Biochemist: The target is a DUF1722 domain-containing protein, or possibly one domain of it: MNKESRKQVEQLWKQEKYKAMYYSQRQYLLIRQELNNRLDEPKVLEDIIAETYTMQPSKGSMRNSFEHMWGYFKKIATEEEKIYFFNLLTDVTRNDRRIKDYLLLLATQYNVIYLLQSSILKQAD

The starting minibinder is: MLNLTKEEKIKIVDAVNFQLFEKYFSNEDKIKEILGVDEDDEEIQDLDDLYNYAYKKFIKILNQ

Predicted structure:
Amino acid sequence: MNKESRKQVEQLWKQEKYKAMYYSQRQYLLIRQELNNRLDEPKVLEDIIAETYTMQPSKGSMRNSFEHMWGYFKKIATEEEKIYFFNLLTDVTRNDRRIKDYLLLLATQYNVIYLLQSSILKQAD
Amino acid sequence: MLNLTKEEKIKIVDAVNFQLFEKYFSNEDKIKEILGVDEDDEEIQDLDDLYNYAYKKFIKILNQ
Repeated sequence: MNKESRKQVEQLWKQEKYKAMYYSQRQYLLIRQELNNRLDEPKVLEDIIAETYTMQPSKGSMRNSFEHMWGYFKKIATEEEKIYFFNLLTDVTRNDRRIKDYLLLLATQYNVIYLLQSSILKQAD
Repeated sequence: MLNLTKEEKIKIVDAVNFQLFEKYFSNEDKIKEILGVDEDDEEIQDLDDLYNYAYKKFIKILNQ
């Protein structure tokens, strides 16, 4: 068992788990099973993640990922921030970009490092 | 007392956890209620933590 490879797997998962969840709740759970079965090869996780990103997100999987990311703000966000966020969630397809931008804004404002490192919130542009 | 192999225990727990977390994926409070986890447990900060907690708990139960 290679400790360095397992650390790379865990770091990759921390960066990608909310994007994987966004694409597929089922794939998120299957990856959790592999991680508990001692997945320690980054290439194997990379391949599963790449396959996951070829899938079509559903409204449910998108909402699931956004709500789980909101969990980091649940105890610190203002009532106005909460109302705005959950209003955006009423139409995740229409508001997809706005939700991602808002979660990144809140993560920056409240210094939530975990979310700042999450690939789903990072933008190429 | 159950006479299960290690592999059989893992398969059972994987199946139970998958169904539990799939059914209540957007309702962590319900999962915590089922598992007997205090709502304010500081060691459980996200879904990954809760999944790992459940996995370890069910394995322990099957080892009894």

Structural biologist: All structures and binding effects here are predicted from modelled interfaces, not measured.

Biochemist: What do Phe18→Ile, Glu22→Gln and Glu28→Gln do to the binder?

Structural biologist: Together they are predicted to be deleterious. Phe18 rests against the target's Arg26, Leu29 and Leu30, while the smaller Ile reaches only Leu29. Uncharged Gln22 loses the salt bridge to target Arg26, though Gln28 still hydrogen-bonds to target His68. Either loss could contribute. The starting design remains the baseline, from which each step begins.

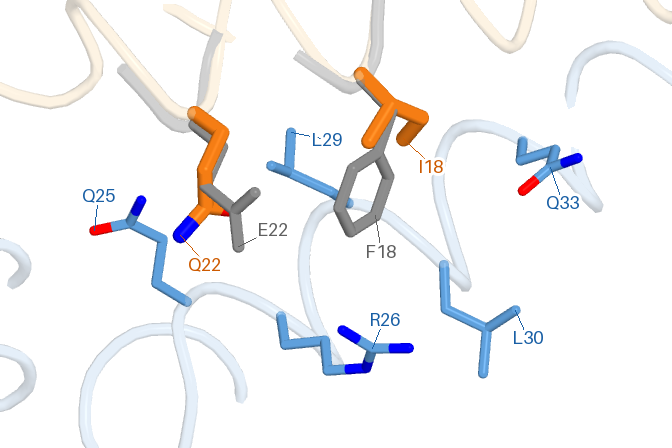
Phe18→Ile and Glu22→Gln near target Arg26, Leu29 and Leu30, with old side chains gray, new ones orange and target residues blue. The close-ups each come from a single predicted structure, whose polar contacts are dashed; the text goes by what most predictions agree on, which may be fewer bonds.

Biochemist: How about Asp14→Asn, Glu22→Val and Tyr55→Leu?

Structural biologist: The modelled interaction gets weaker. In the first helix, Asn14 only grazes target Gln33, which Asp14 holds through a backbone hydrogen bond, and Val22 trades its polar contacts for packing against target Leu29. Leu55 still meets target Asn36. The lost polar contacts may matter, but their effects can't be separated.

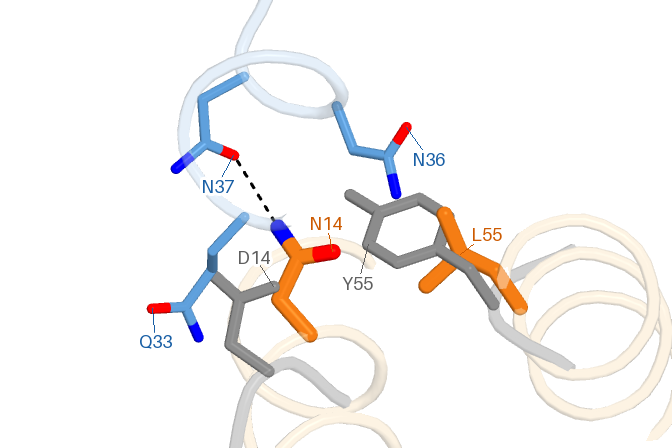
Asp14→Asn and Tyr55→Leu beside target Gln33, Asn36 and Asn37.

Biochemist: And Leu47→Gly, in the third helix?

Structural biologist: That is computed to be unfavorable. Leu47 lies against the target's Tyr28 and His68, whereas glycine, lacking a side chain, hardly reaches Tyr28. Those rings probably need some bulk to cover them, and glycine may also loosen the helix.

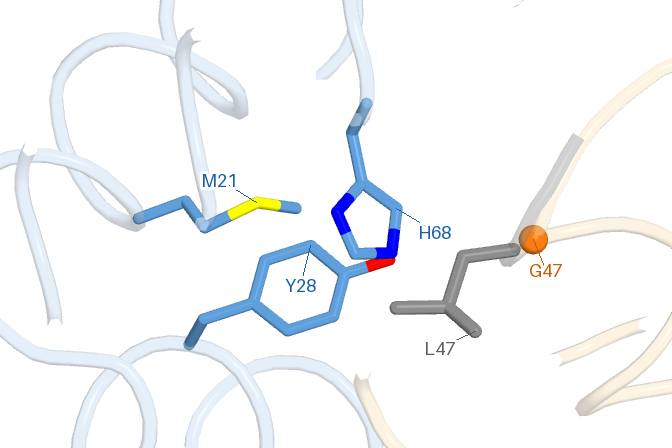
Leu47→Gly with target Met21, Tyr28 and His68.

Biochemist: What happens with Tyr51→Met, in the same helix?

Structural biologist: It is predicted to be neutral. Methionine packs against target Leu29 and Arg32 as tyrosine does, suggesting that the ring is dispensable. Elsewhere, binder Lys6 comes near the like-charged target Arg38. The baseline keeps Tyr51.

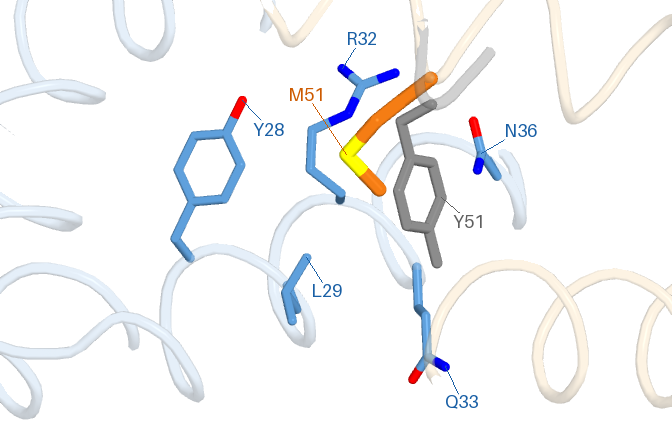
Tyr51→Met near target Leu29, Arg32 and Asn36.

Biochemist: What about Phe21→Asp, Glu22→Tyr and Glu28→Arg?

Structural biologist: This set is computed to be strongly unfavorable. No reliable binding arrangement emerges, so the new contacts are unknown. It removes Glu22's pairing with target Arg26 and Glu28's hydrogen bond to target His68, and puts a charge where Phe21 brushes target Leu29. Any of these might be responsible.

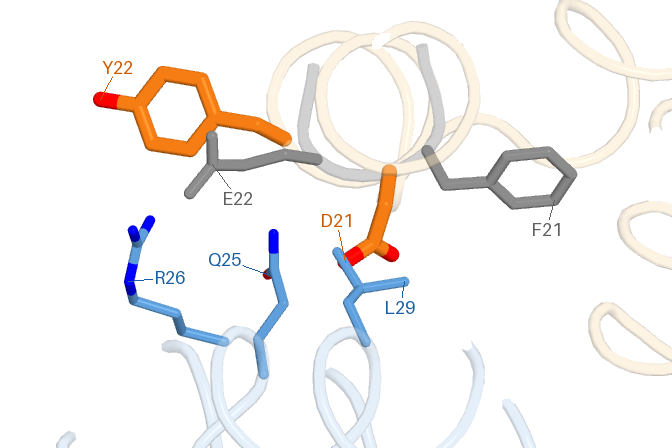
Phe21→Asp and Glu22→Tyr, overlaid on the baseline pose, near target Gln25, Arg26 and Leu29.

Biochemist: Take Phe25→Val, in the loop after the first helix.

Structural biologist: The modelled interaction gets much weaker. Phe25 nestles among the target's Met21, Gln25, Tyr28, Leu29, Asn64 and His68, with a backbone hydrogen bond to His68. Valine retains only the packing against Gln25. It is hydrophobic too, but apparently too short to fill this pocket.

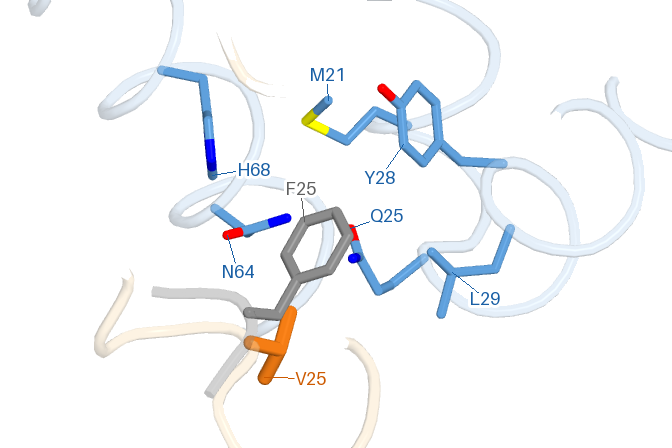
Phe25→Val among target Met21, Gln25, Tyr28, Leu29, Asn64 and His68.

Biochemist: What comes of Asn27→Asp, Glu28→Pro and Tyr51→Phe?

Structural biologist: The combination is predicted to be beneficial and becomes the baseline. Position 27 has no lasting target contact either way. Pro28 packs against target His68 without the glutamate's hydrogen bond, Phe51 keeps the tyrosine's contacts, and binder Asn52 loses its hydrogen bond to target Arg32. These contacts don't explain the gain. Proline might steady the start of the second helix, but no replacement can be credited individually.

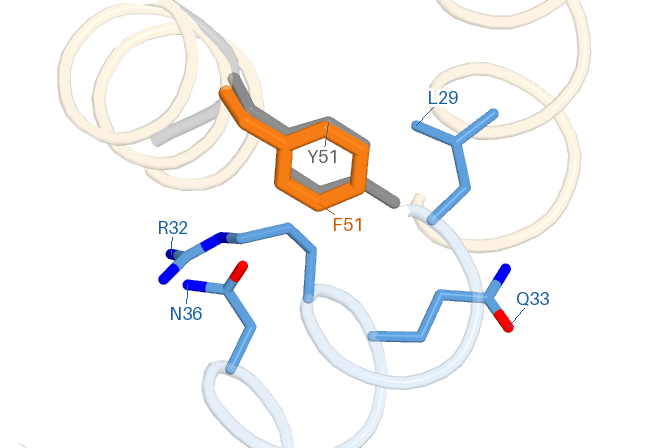
Tyr51→Phe beside target Leu29, Arg32, Gln33 and Asn36.

Biochemist: From that baseline, what does Asp46→Lys do?

Structural biologist: It is predicted to be highly deleterious, and the binder has no dependable placement. Asp46, in the loop before the third helix, forms a salt bridge with target Lys17 and a hydrogen bond with target Tyr72. Reversing its charge presumably turns attraction to Lys17 into repulsion.

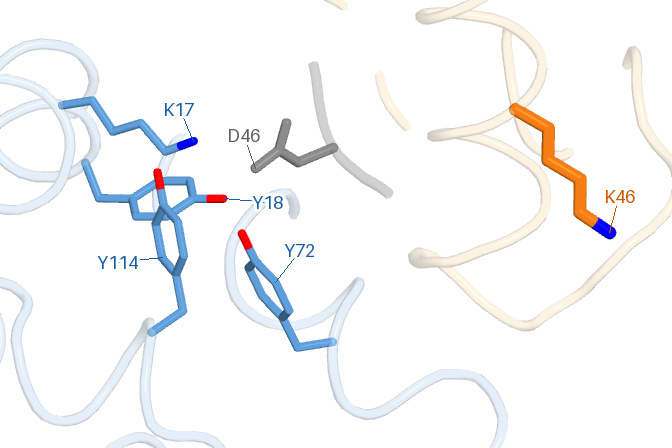
Asp46→Lys, overlaid on the baseline pose, near target Lys17 and Tyr72.

Biochemist: And Asp48→Asn, early in the third helix?

Structural biologist: The modelled interaction becomes far weaker, with no trustworthy pose. Asp48 forms salt bridges with the target's Lys17 and Arg32 and hydrogen bonds with its Trp13 and Tyr28. Asparagine has nearly the same shape but no charge, so the charge seems important between these basic residues.

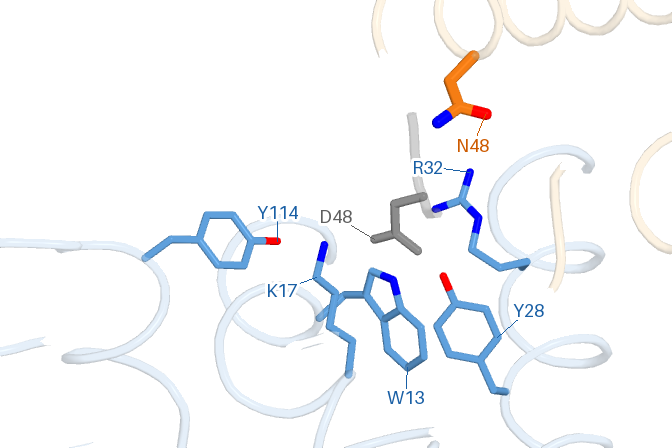
Asp48→Asn, overlaid on the baseline pose, among target Trp13, Lys17, Tyr28 and Arg32.

Biochemist: Then what about Asp48→Glu?

Structural biologist: It is computed to be very unfavorable, again without a credible pose. Charge alone apparently isn't enough. The extra methylene may carry the carboxylate past the spot where it can meet both target Lys17 and Arg32.

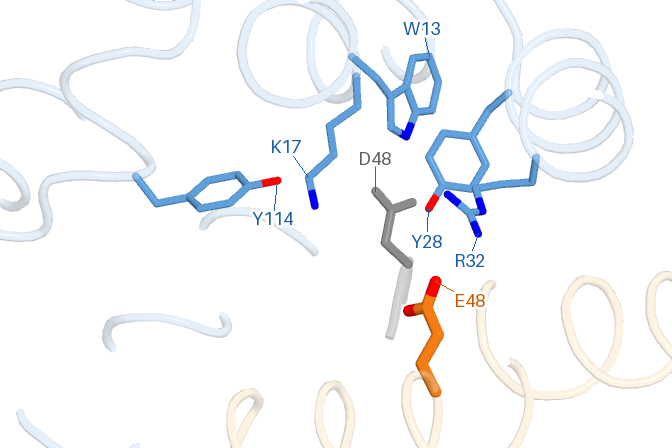
Asp48→Glu, overlaid on the baseline pose, among target Trp13, Lys17, Tyr28 and Arg32.

Biochemist: And Asp48→Val?

Structural biologist: Valine is predicted to be severely deleterious, leaving the binder's position uncertain. Its side chain offers neither charge nor hydrogen bonds, which would leave the target's polar groups here without a partner.

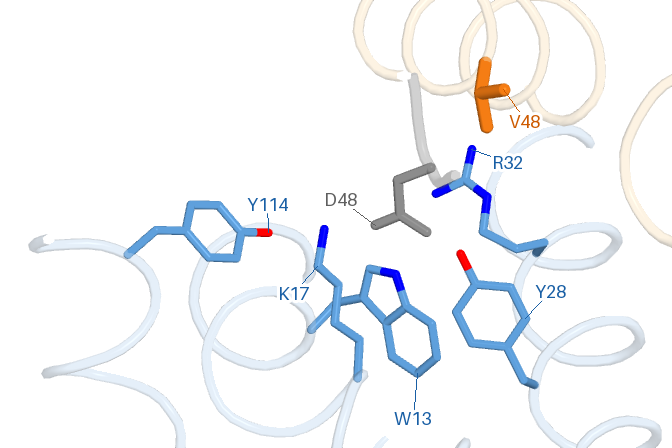
Asp48→Val, overlaid on the baseline pose, among target Trp13, Lys17, Tyr28 and Arg32.

Biochemist: How do Phe25→Leu, Asp40→Lys and Leu47→Gln fare?

Structural biologist: They make the modelled interaction much weaker. Leu25 keeps the backbone hydrogen bond to target His68 but no longer packs against it, or against target Met21, Tyr28 and Leu29. Gln47 retains the leucine's partners, and loop position 40 has no steady contact before or after. An underfilled pocket would fit the valine result, though this step doesn't isolate it.

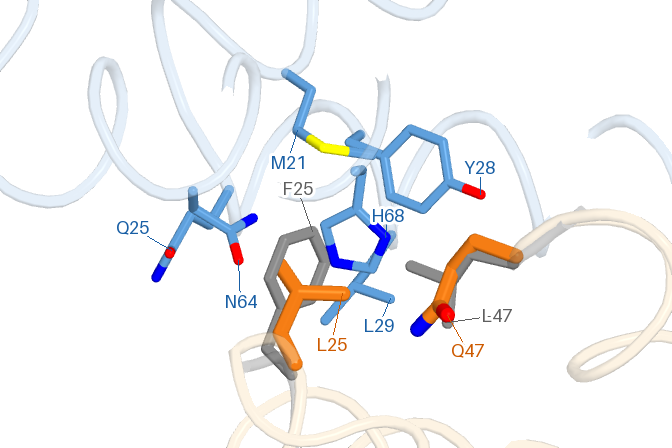
Phe25→Leu and Leu47→Gln near target Met21, Tyr28, Leu29 and His68.

Biochemist: What does Phe51→Asn do?

Structural biologist: It is computed to be favorable and joins the baseline. Asparagine gives up the packing against target Leu29, stays against target Arg32 and adds a hydrogen bond to target Asn36. Tyrosine, methionine and phenylalanine offer only packing here, so a polar partner for Asn36 seems worth more than covering Leu29.

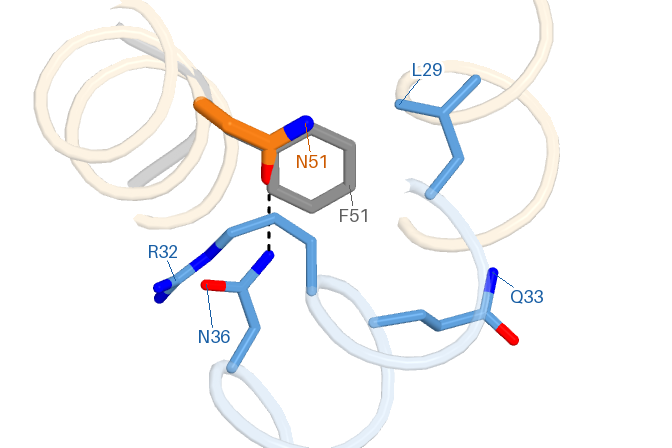
Phe51→Asn beside target Leu29, Arg32 and Asn36.

Biochemist: With Asn51 in place, what about Asp46→Tyr?

Structural biologist: The replacement is predicted to be strongly deleterious, and no convincing pose results. Tyrosine can hydrogen-bond, but it is bulky and cannot form the salt bridge to target Lys17. As with lysine, the missing negative charge is a likely cause.

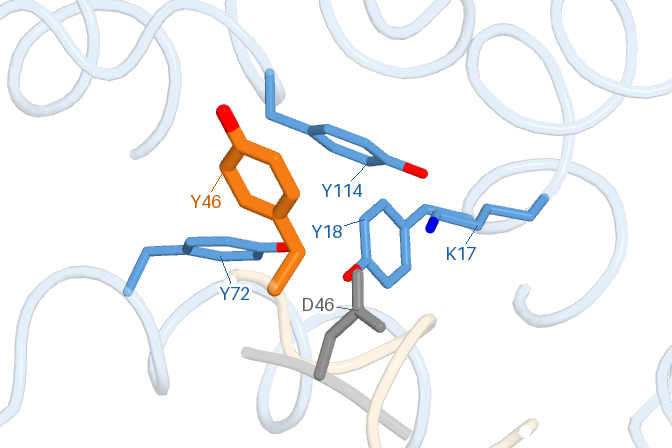
Asp46→Tyr near target Lys17, Tyr18, Tyr72 and Tyr114.

Biochemist: And Glu39→Ile, Gln45→Tyr and Asp46→Ala, all in that loop?

Structural biologist: The modelled interaction gets far weaker, and the binder cannot be placed reliably. Glu39 and Gln45 only skim target Lys75 and Tyr72, respectively. Removing the Asp46 carboxylate is the likeliest cause, given the single replacements there, but the others may contribute.

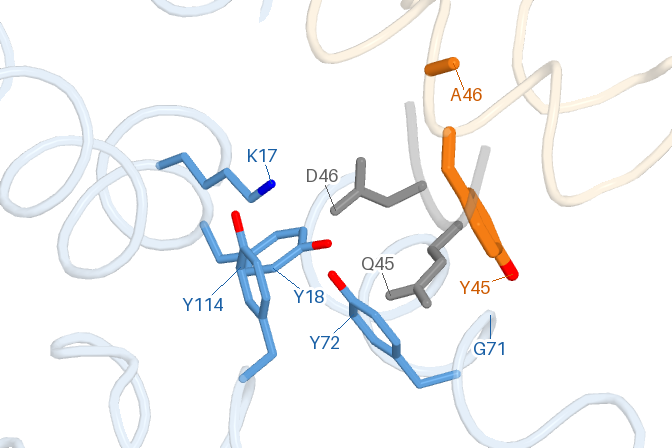
Gln45→Tyr and Asp46→Ala, overlaid on the baseline pose, near target Lys17 and Tyr72.

Biochemist: What of Phe18→Val, Phe25→Pro and Tyr55→Lys?

Structural biologist: Together they are computed to be highly unfavorable, with no well-defined pose. Both phenylalanines that pack around target Leu29 are gone, as is Tyr55, which in this baseline lies against target Asn36 and hydrogen-bonds to target Asn37. Losing so much aromatic surface could explain it, though the shares are unknown.

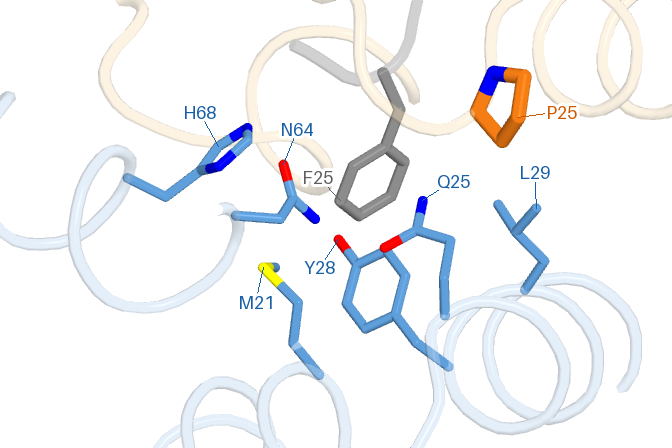
Phe25→Pro among target Met21, Tyr28, Leu29 and His68.

Biochemist: How does Asp48→Glu fare on the Asn51 baseline?

Structural biologist: Here too it is predicted to be very deleterious. This time there is a pose to examine: glutamate keeps the target's Trp13 and Arg32 but loses its Lys17 and Tyr28. Binder Asn52 also loses a hydrogen bond to target Asn36, and a regained salt bridge between binder Glu22 and target Arg26 doesn't compensate. This supports the idea that the site needs aspartate's shorter reach.

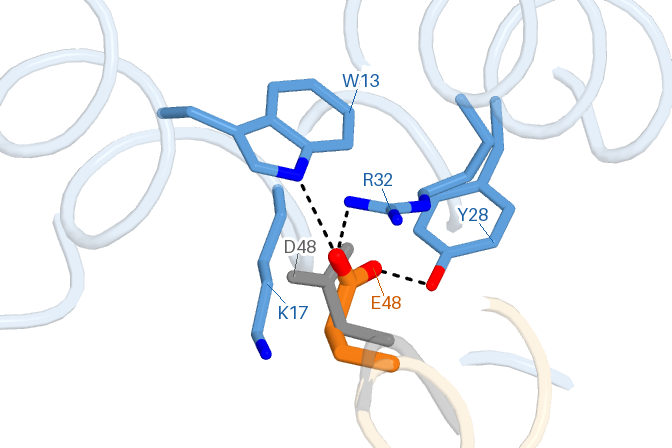
Asp48→Glu with target Trp13, Lys17, Tyr28 and Arg32.

Biochemist: Which design comes out best overall?

Structural biologist: The one carrying Asn27→Asp, Glu28→Pro and Tyr51→Asn, the last by way of phenylalanine. Its modelled interaction is much stronger than the starting design's, and its interface is predicted with confidence.

Its sequence is: MLNLTKEEKIKIVDAVNFQLFEKYFSDPDKIKEILGVDEDDEEIQDLDDLNNYAYKKFIKILNQ

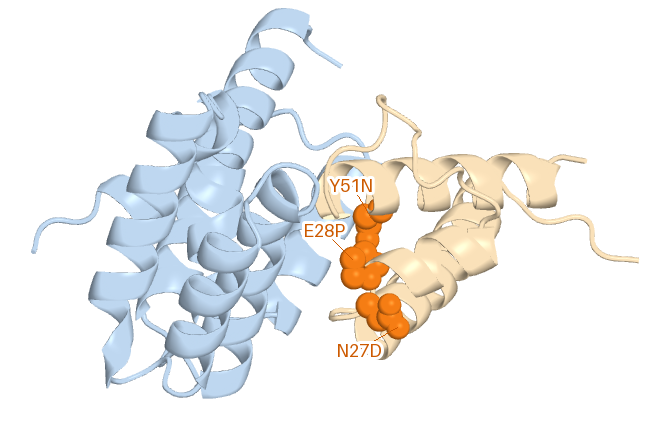
The final complex, with the target pale blue, the binder pale orange and side chains that differ from the start as orange spheres.

Biochemist: So what does this target want from a binder?

Structural biologist: The predictions favor aspartates at binder positions 46 and 48, facing the target's Lys17 and Tyr72 and its Trp13, Lys17, Tyr28 and Arg32, respectively. They favor a large aromatic at 25 to fill the pocket around target Met21, Tyr28 and His68, a side chain such as leucine at 47 to cover those rings, and asparagine at 51 to hydrogen-bond with target Asn36. Phe18, Tyr55 and the Asp27 and Pro28 pair also look worth keeping, though the evidence comes only from combined replacements.

They argue against removing or reversing the charge at 46, shrinking the side chain at 25 or putting glycine at 47. At 48, even the close relatives asparagine and glutamate are best avoided, since both charge and length appear to matter.